The starting design is a nanobody that rests its CDR loops against the helices of an accessory factor UbiK family protein from Enterobacteriaceae, while its framework covers the target's C-terminal tail. Everything I say about binding comes from computed structures and computed comparisons, and none of it from experiment.

Here is the target: MTALNKQAMREEFEICSKDRMRRMALALLDELEAAEKRIAELEAREVVLPPLNDDLIAILGRPNFTCSHLAELMRKSGDEIRRKSEHEQAAVIHWFLGIYLEHGDKWEGVAKADIQSRVAAAGIGVKGE

And here is the starting nanobody: QVQLVESGGGSVQAGGSLRLSCAASGVTESIFAMGWFRQAPGKQREFVAAIFSFFGMTYYADSVKGRFTITRDNAKNTMYLQMDSLKPEDTAVYYCNAYAVDEDRESVTYWGQGTQVTVSS

Computed backbone of the complex, before any changes:
């Protein structure tokens, strides 16, 4: 009778061992999911540069003095841009590039609409000031 | 430094046409907007039309939409105002202006001396 109970307890321990293995498997799944999430985050950092097309030439090759004009418009709209050519050029190119990455070949129409809104709000060149 | 010279003003009968010109000289690449304002005797100066260097965008006062057309010839650094279907209320001194960014990266406005437009009924 006592030996039979030890056998039953051993079977219970084997069931406990399965429970321990299940917890280990769930912990490994959690680690796998965390690793997969980390891989996805690192892969999202991999930026594929689009080909240098006509839209990108218009954005990236924008003449410096037109960037100063648009930077001044951005300042009058509340943007904080230092009065230095590299800062002005970077801000304008970054602005248009952001529109291009979101809107593709429609970027120029979107940029024009934003400029129209800013010009109207600031009154630049329309109020004679 | 930018200098502006207007021309093309004169007298015309109602329903007629005139073309104003504004020639820019100096550091003309600094100009990002050019336009026309007008002032009738005893009235405040009012906006007429503007053209911007970026995207060739144009703006018109409601009173001139459909009748006036602003254009710019960048090769000649000259802006034009084609005024069609002229009315007596268009009688005014027309001033060319330019909005530019100077060497300190600050905006500055330049004005011409004005040209008289007279529209007889």
């Amino acid at each position: 009778m006592t030996a039979l109970n030890k056998q039953a307890m051993r079977e219970e321990f084997e069931i406990c061992s399965k429970d321990r293995m299940r917890r280990m498997a769930l912990a490994l799944l959690d680690e796998l999911e965390a690793a997969e999430k980390r891989i996805a985050e690192l892969e999202a950092r991999e930026v594929v540069l689009p080909p240098l097309n006509d839209d990108l030439i218009a954005i990236l090759g924008r003449p410096n003095f037109t960037c100063s004009h648009l930077a001044e418009l951005m300042r009058k709209s509340g943007d904080e841009i230092r009065r230095k050519s590299e800062h002005e050029q970077a801000a304008v190119i970054h602005w248009f590039l952001g529109i291009y990455l979101e809107h593709g070949d429609k970027w120029e129409g979107v940029a024009k609409a934003d400029i129209q809104s800013r010009v109207a709000a600031a009154g630049i060149g329309v109020k004679g000031e | 430094q930018v200098q502006l010279v207007e021309s093309g003003g004169g007298s015309v009968q109602a329903g007629g046409s005139l073309r104003l010109s504004c020639a820019a000289s100096g550091v003309t690449e600094s100009i990002f907007a050019m336009g026309w304002f007008r002032q009738a005797p005893g009235k405040q100066r009012e906006f007429v039309a503007a053209i911007f260097s970026f995207f060739g965008m144009t703006y018109y006062a409601d009173s001139v939409k459909g009748r006036f057309t602003i254009t710019r010839d960048n090769a000649k650094n000259t802006m034009y105002l084609q005024m069609d279907s002229l009315k007596p209320e268009d009688t005014a001194v027309y001033y060319c202006n330019a909005y530019a960014v100077d060497e300190d990266r600050e905006s500055v406005t330049y004005w011409g001396q004005g040209t008289q437009v007279t529209v007889s009924s």

Numbering is sequential along each chain, with no antibody scheme. The binder's CDR2 lays Phe52, Phe54, Phe55 and Met57 across a largely hydrophobic surface around the target's Ile115 and Val119. In CDR3, Arg105 forms a salt bridge with the target's Glu88, and framework Phe37, Phe47 and Trp111 cover the tail from Val126 to Gly128. Each round edits the best design so far, which I call the reference, and the residues its side chains contact are the target's.

We begin with Phe55→Tyr and Glu106→Arg, and this binder is predicted to bind more strongly than the starting design. Tyr55 gives up packing on Phe96 and Trp107, keeps Glu108, Lys112 and Ile115, and adds a hydrogen bond to Glu108. Arg106 still packs on Arg83, although the two positive charges look unfavorable. The new hydrogen bond is a plausible benefit, but the edits arrive together, and both enter the reference.

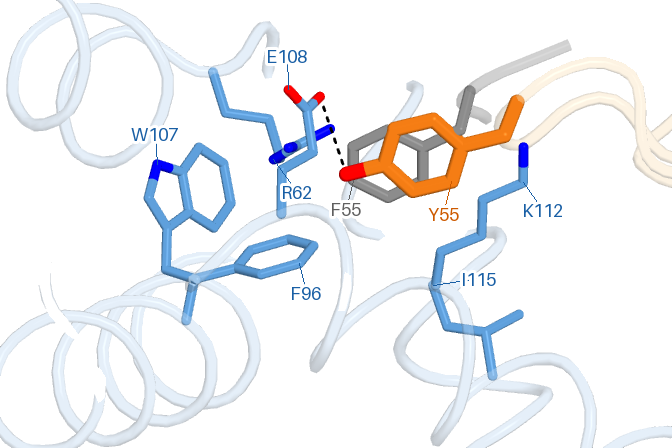
Phe55→Tyr near the target's Trp107, Glu108, Lys112 and Ile115, with the old side chain gray, the new one orange and target residues blue. In every panel, a dashed line is a polar contact in that particular model; some don't hold up in repeat predictions, and the text doesn't count them.

Predicted binding after Tyr59→Trp and Tyr99→Ser is greatly reduced. Tyr59 had packed on Val119, while Tyr99 lay against Ile124 and Glu129 and hydrogen-bonded to the Glu129 backbone. Tryptophan adds bulk and serine lacks tyrosine's reach, but no reliable pose emerges to tell us which matters.

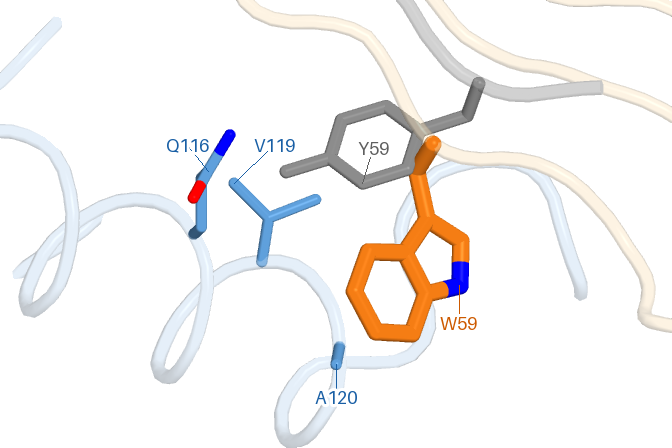
Tyr59→Trp beside the target's Gln116, Val119 and Ala120.

Bearing Tyr59→Leu and Ser107→Arg, the binder is expected to bind much less strongly. In the reference, the small Ser107 hydrogen-bonds to Glu72 and Lys76. Arginine might suit the glutamate, but it could crowd the site or repel the lysine, and leucine removes the ring beside Val119. These remain guesses, because the variant cannot be placed with confidence.

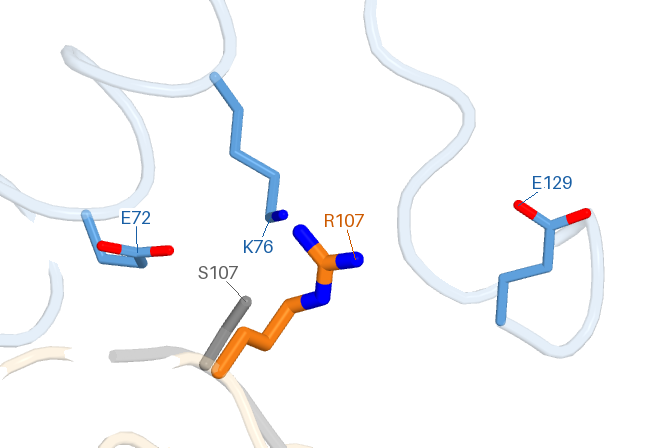
Ser107→Arg, overlaid on the earlier pose, near the target's Glu72, Lys76 and Glu129.

With Phe32→Thr and Arg105→Gln, the modelled complex seems far more loosely bound. Phe32 in CDR1 had spanned His69, Glu72 and Ile124, which threonine is probably too small to do. Neutral glutamine cannot keep the salt bridge to Glu88. Again there is no dependable pose, and either edit could be responsible.

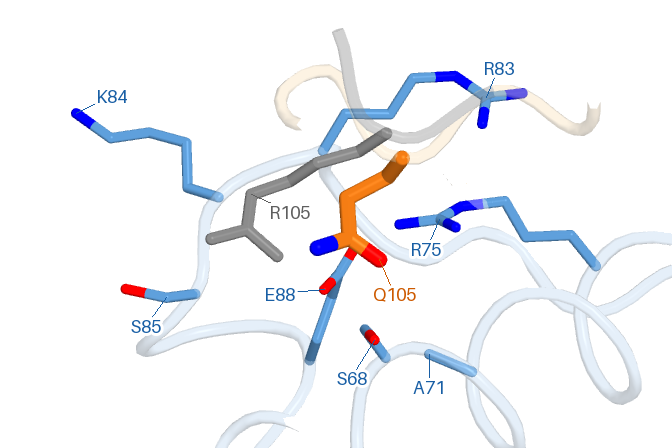
Arg105→Gln, overlaid on the earlier pose, near the target's Arg83, Lys84, Ser85 and Glu88.

Next come Tyr99→Glu and Arg106→Glu, and this binder is predicted to bind more weakly than the reference. Glu99 only grazes Ile124 and Gly125, losing tyrosine's packing and its bond to the Glu129 backbone. The binder's Phe32 also leaves Ile124. Glu106 packs on Arg83 with a complementary charge, yet that is not enough to rescue the pair.

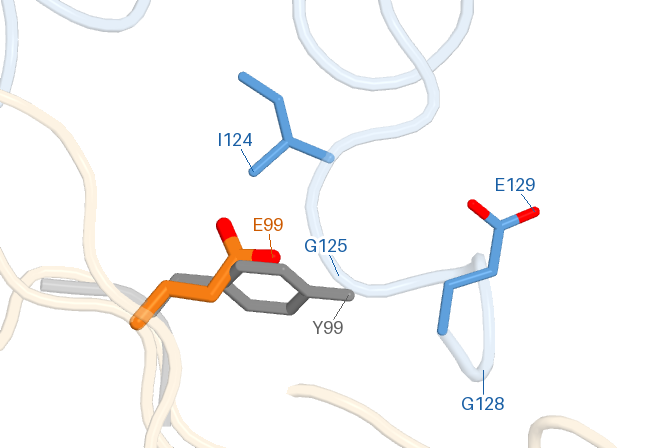
Tyr99→Glu beside the target's Ile124, Gly125, Gly128 and Glu129.

Computed binding after Phe54→Tyr and Arg106→Met is reduced. Tyr54 keeps His69, Leu70 and Ile115 but loses Leu73 and Val119, so a hydroxyl may sit poorly in this greasy patch. Met106 still packs on Arg83. Elsewhere, the binder's Ser53 loses its hydrogen bond to His69, and Tyr99 loses its bond to the tail.

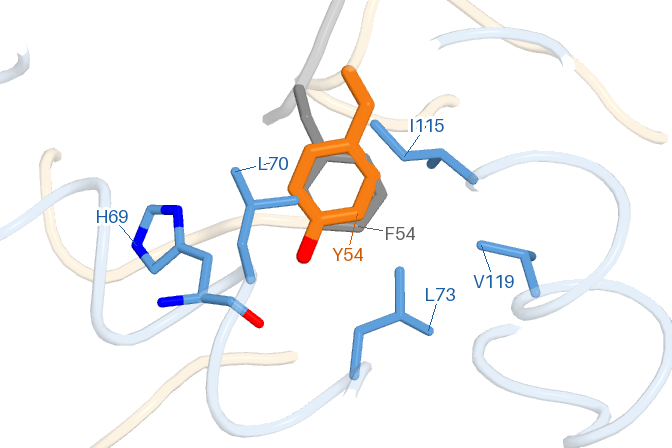
Phe54→Tyr among the target's His69, Leu70, Leu73, Ile115 and Val119.

Bearing Phe52→Tyr and Arg105→His, the binder is predicted to bind more strongly. Tyr52 keeps the packing on Val119 and Ile124 and adds a hydrogen bond to the Ile124 backbone. His105 preserves the backbone bond to Arg83 and the packing on Arg83, Lys84, Ser85 and Glu88, while a hydrogen bond to Glu88 replaces the salt bridge. So that salt bridge appears dispensable. We cannot divide the credit, and both edits join the reference.

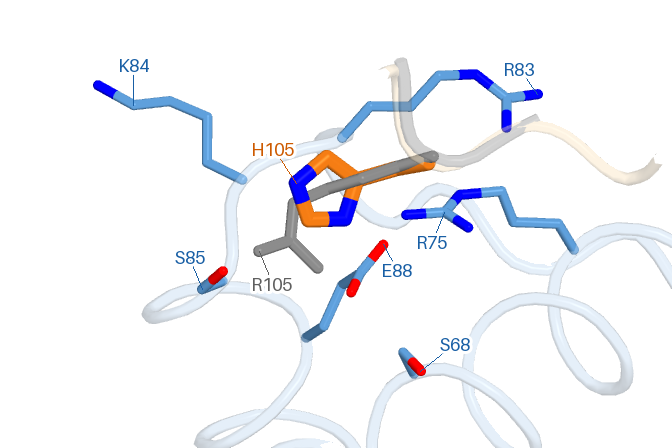
Arg105→His near the target's Arg83, Lys84, Ser85 and Glu88.

With Tyr55→Gln and Arg106→Gln, the computed complex seems much more loosely bound. Tyr55 had packed on Glu108, Lys112 and Ile115, and Arg106 on Arg83. Glutamine can hydrogen-bond but offers no broad ring to lay against a helix. That may be the cost at position 55, though no trustworthy pose is available to check.

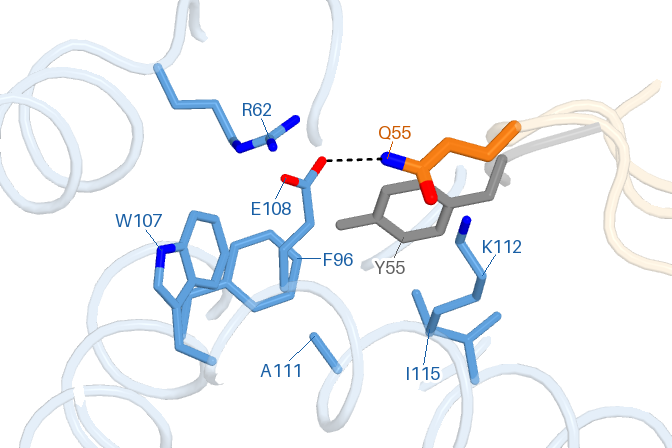
Tyr55→Gln near the target's Trp107, Glu108, Lys112 and Ile115.

Now take Ser30→Arg and Tyr52→His, which give a binder predicted to bind far more weakly than the reference. Ser30 had only brushed His69, and arginine is much larger. Histidine is shorter and more polar than tyrosine, so it may cover Val119 and Ile124 poorly. The model finds no convincing pose, leaving the cause open.

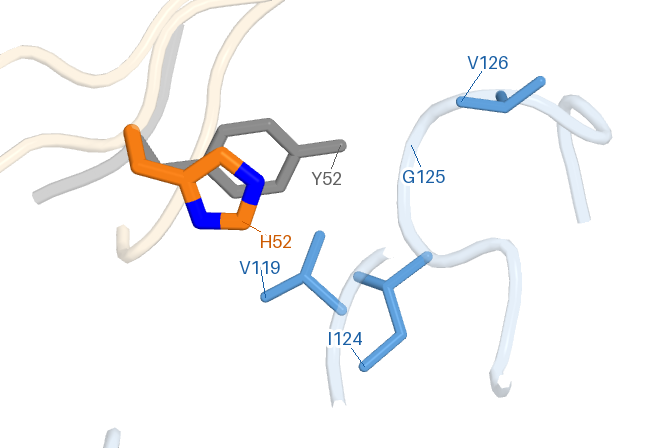
Tyr52→His, overlaid on the earlier pose, beside the target's Val119, Ile124, Gly125 and Val126.

Predicted binding after Tyr55→Trp and Tyr99→Phe is essentially unchanged. Trp55 extends the packing to Phe96 and Trp107 and hydrogen-bonds to Glu108. Phe99 keeps Ile124 but loses Gly125 and Glu129, including the backbone bond. A gain may offset a loss, or both edits may be neutral. The reference keeps its tyrosines.

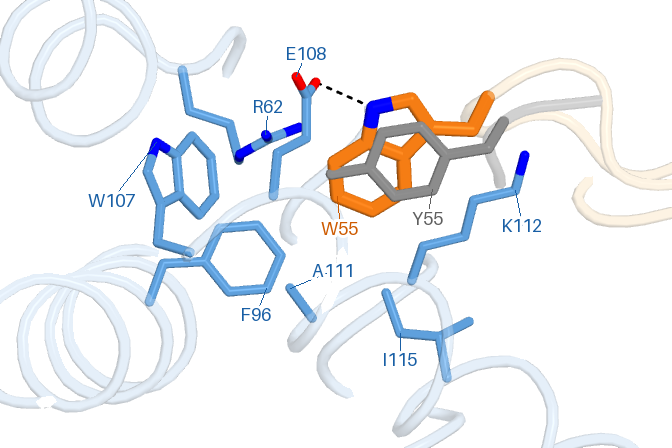
Tyr55→Trp near the target's Phe96, Trp107, Glu108, Lys112 and Ile115.

Bearing Phe54→Ile alone, the binder is expected to bind more strongly. Ile54 keeps Leu70 and Ile115, picks up Thr66, and lets go of His69, Leu73 and Val119. Meanwhile the binder's Glu29 gains packing on Phe65, and Ser107 loses its hold on Glu72. Since the gain comes with fewer neighbors, I infer that a compact, branched side chain lets the loops settle better than a ring does. This edit earns the credit itself and enters the reference.

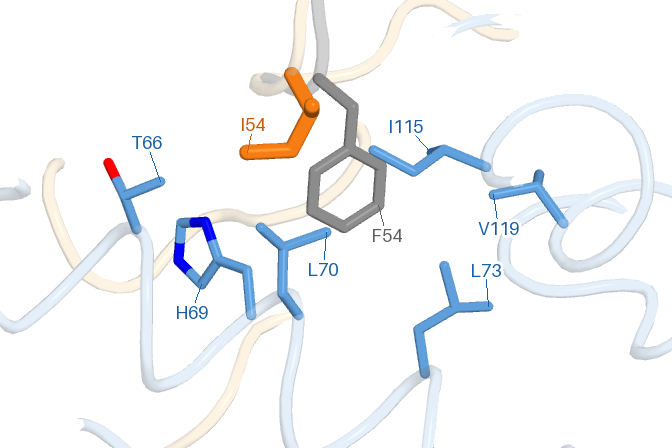
Phe54→Ile among the target's Thr66, His69, Leu70, Leu73, Ile115 and Val119.

With Ser30→Asn and Tyr52→Phe, the modelled complex seems far more loosely bound. Phe52 still packs on Val119 and Ile124 but cannot bond to the Ile124 backbone. Asn30 loses the backbone hydrogen bond that Ser30 now makes to His69, and the binder's Glu29 lets go of both Phe65 and His69. Ser107 regains a bond to Glu72, but losing anchors in both CDR1 and CDR2 probably outweighs it.

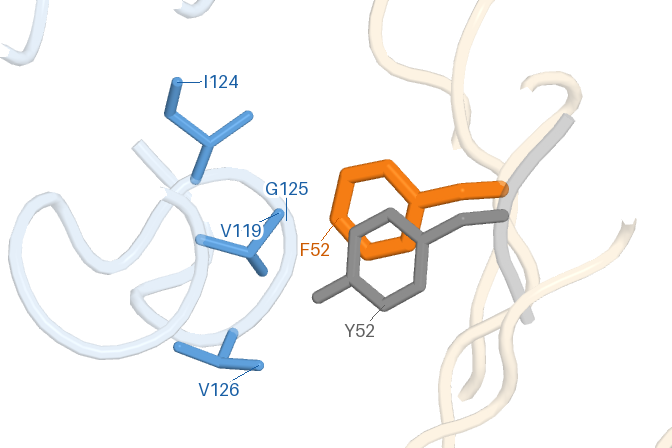
Tyr52→Phe beside the target's Val119, Ile124, Gly125 and Val126.

We turn to Ala33→Arg and Ser53→Ala, and this binder is predicted to bind much more weakly than the reference. Ala33 sits just within reach of Gly125, where arginine may not fit. Alanine at position 53 removes the hydroxyl that can bond to His69. No credible pose results, so both explanations are tentative.

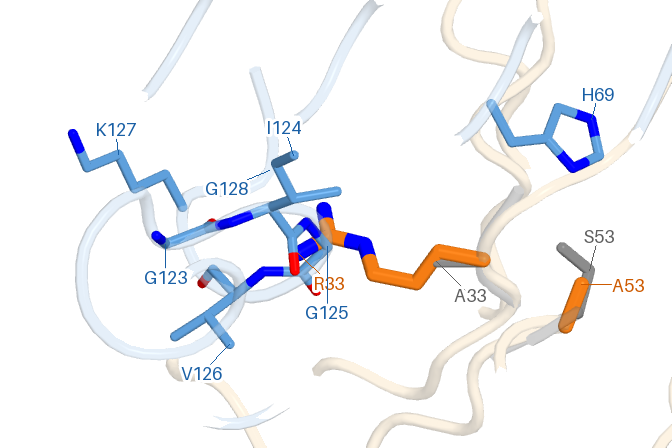
Ala33→Arg and Ser53→Ala, overlaid on the earlier pose, with the target's His69 and Gly123 through Gly128.

Computed binding after Ser53→Gly and Arg106→Trp is sharply reduced, again without a reliable pose. Glycine also removes that hydroxyl and may loosen CDR2, while tryptophan brings a bulky ring beside Arg83. Both replacements of Ser53 accompany large drops, which suggests its bond to His69 matters, although neither is tested alone.

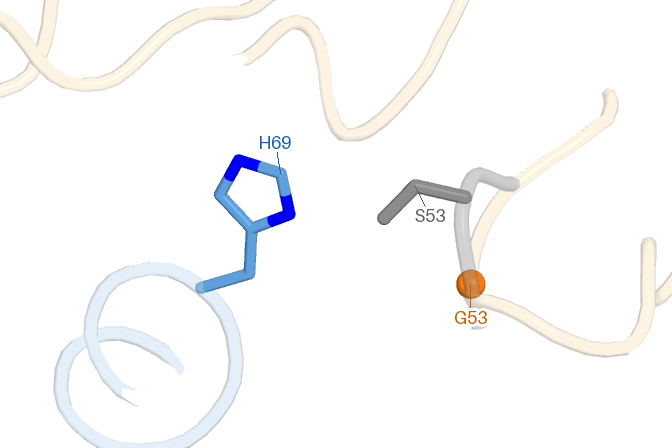
Ser53→Gly, overlaid on the earlier pose, beside the target's His69.

Bearing Met57→Leu and Asp104→Glu, the binder is predicted to bind with about the same strength. Leu57 keeps Lys112 and Gln116 but loses Ile115, and Glu104 only skims Arg83, as aspartate did. Both edits preserve the side chain's character, which probably explains the tolerance. The reference stays as it is.

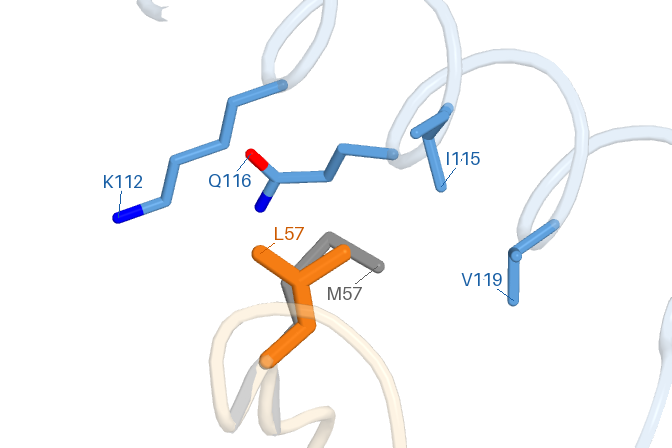
Met57→Leu beside the target's Lys112, Ile115, Gln116 and Val119.

With Met57→His, the modelled complex seems more loosely bound. The nanobody adopts a different pose, in which His57 packs on Met74, Ser77, Asp79 and Arg118 and hydrogen-bonds to the last two. Methionine's contacts with Lys112, Ile115 and Gln116 are gone. Since leucine seems tolerated, the original site probably prefers a nonpolar side chain.

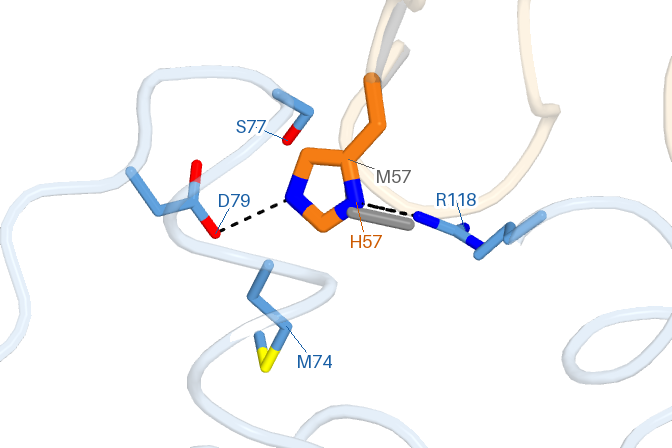
Met57→His, with the old binder overlaid on the new pose, near the target's Met74, Ser77, Asp79 and Arg118.

The best design overall carries Phe52→Tyr, Phe54→Ile, Phe55→Tyr, Arg105→His and Glu106→Arg. It is predicted to bind far better than the starting design, with moderate confidence in the interface.

Here is its sequence: QVQLVESGGGSVQAGGSLRLSCAASGVTESIFAMGWFRQAPGKQREFVAAIYSIYGMTYYADSVKGRFTITRDNAKNTMYLQMDSLKPEDTAVYYCNAYAVDEDHRSVTYWGQGTQVTVSS

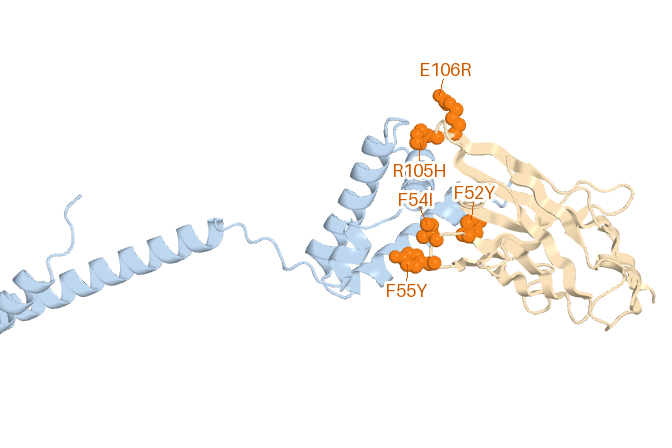
The whole final complex, with the target pale blue, the binder pale orange and the side chains that differ from the start as orange spheres.

So what does this target want? The predictions favor a hydrophobic CDR2 with well-placed hydrogen bonds. That means tyrosine at binder position 52 to reach the target's Ile124 backbone, serine at 53 for His69, and isoleucine at 54 against Leu70 and Ile115. Position 55 suits an aromatic ring that can bond to Glu108, and 57 suits methionine or leucine. Of these, only 54 and 57 are tested by single edits.

Around that core, the predictions favor keeping Ser30 and Phe32 by the target's His69, an aromatic at 99, and the framework rings over the tail. His105 serves well against Glu88, and Arg106 is tolerated beside Arg83, though its own contribution is unresolved. They argue against histidine at 57 and, less directly, against stripping away contacting rings or putting arginine at the small positions 30, 33 and 107.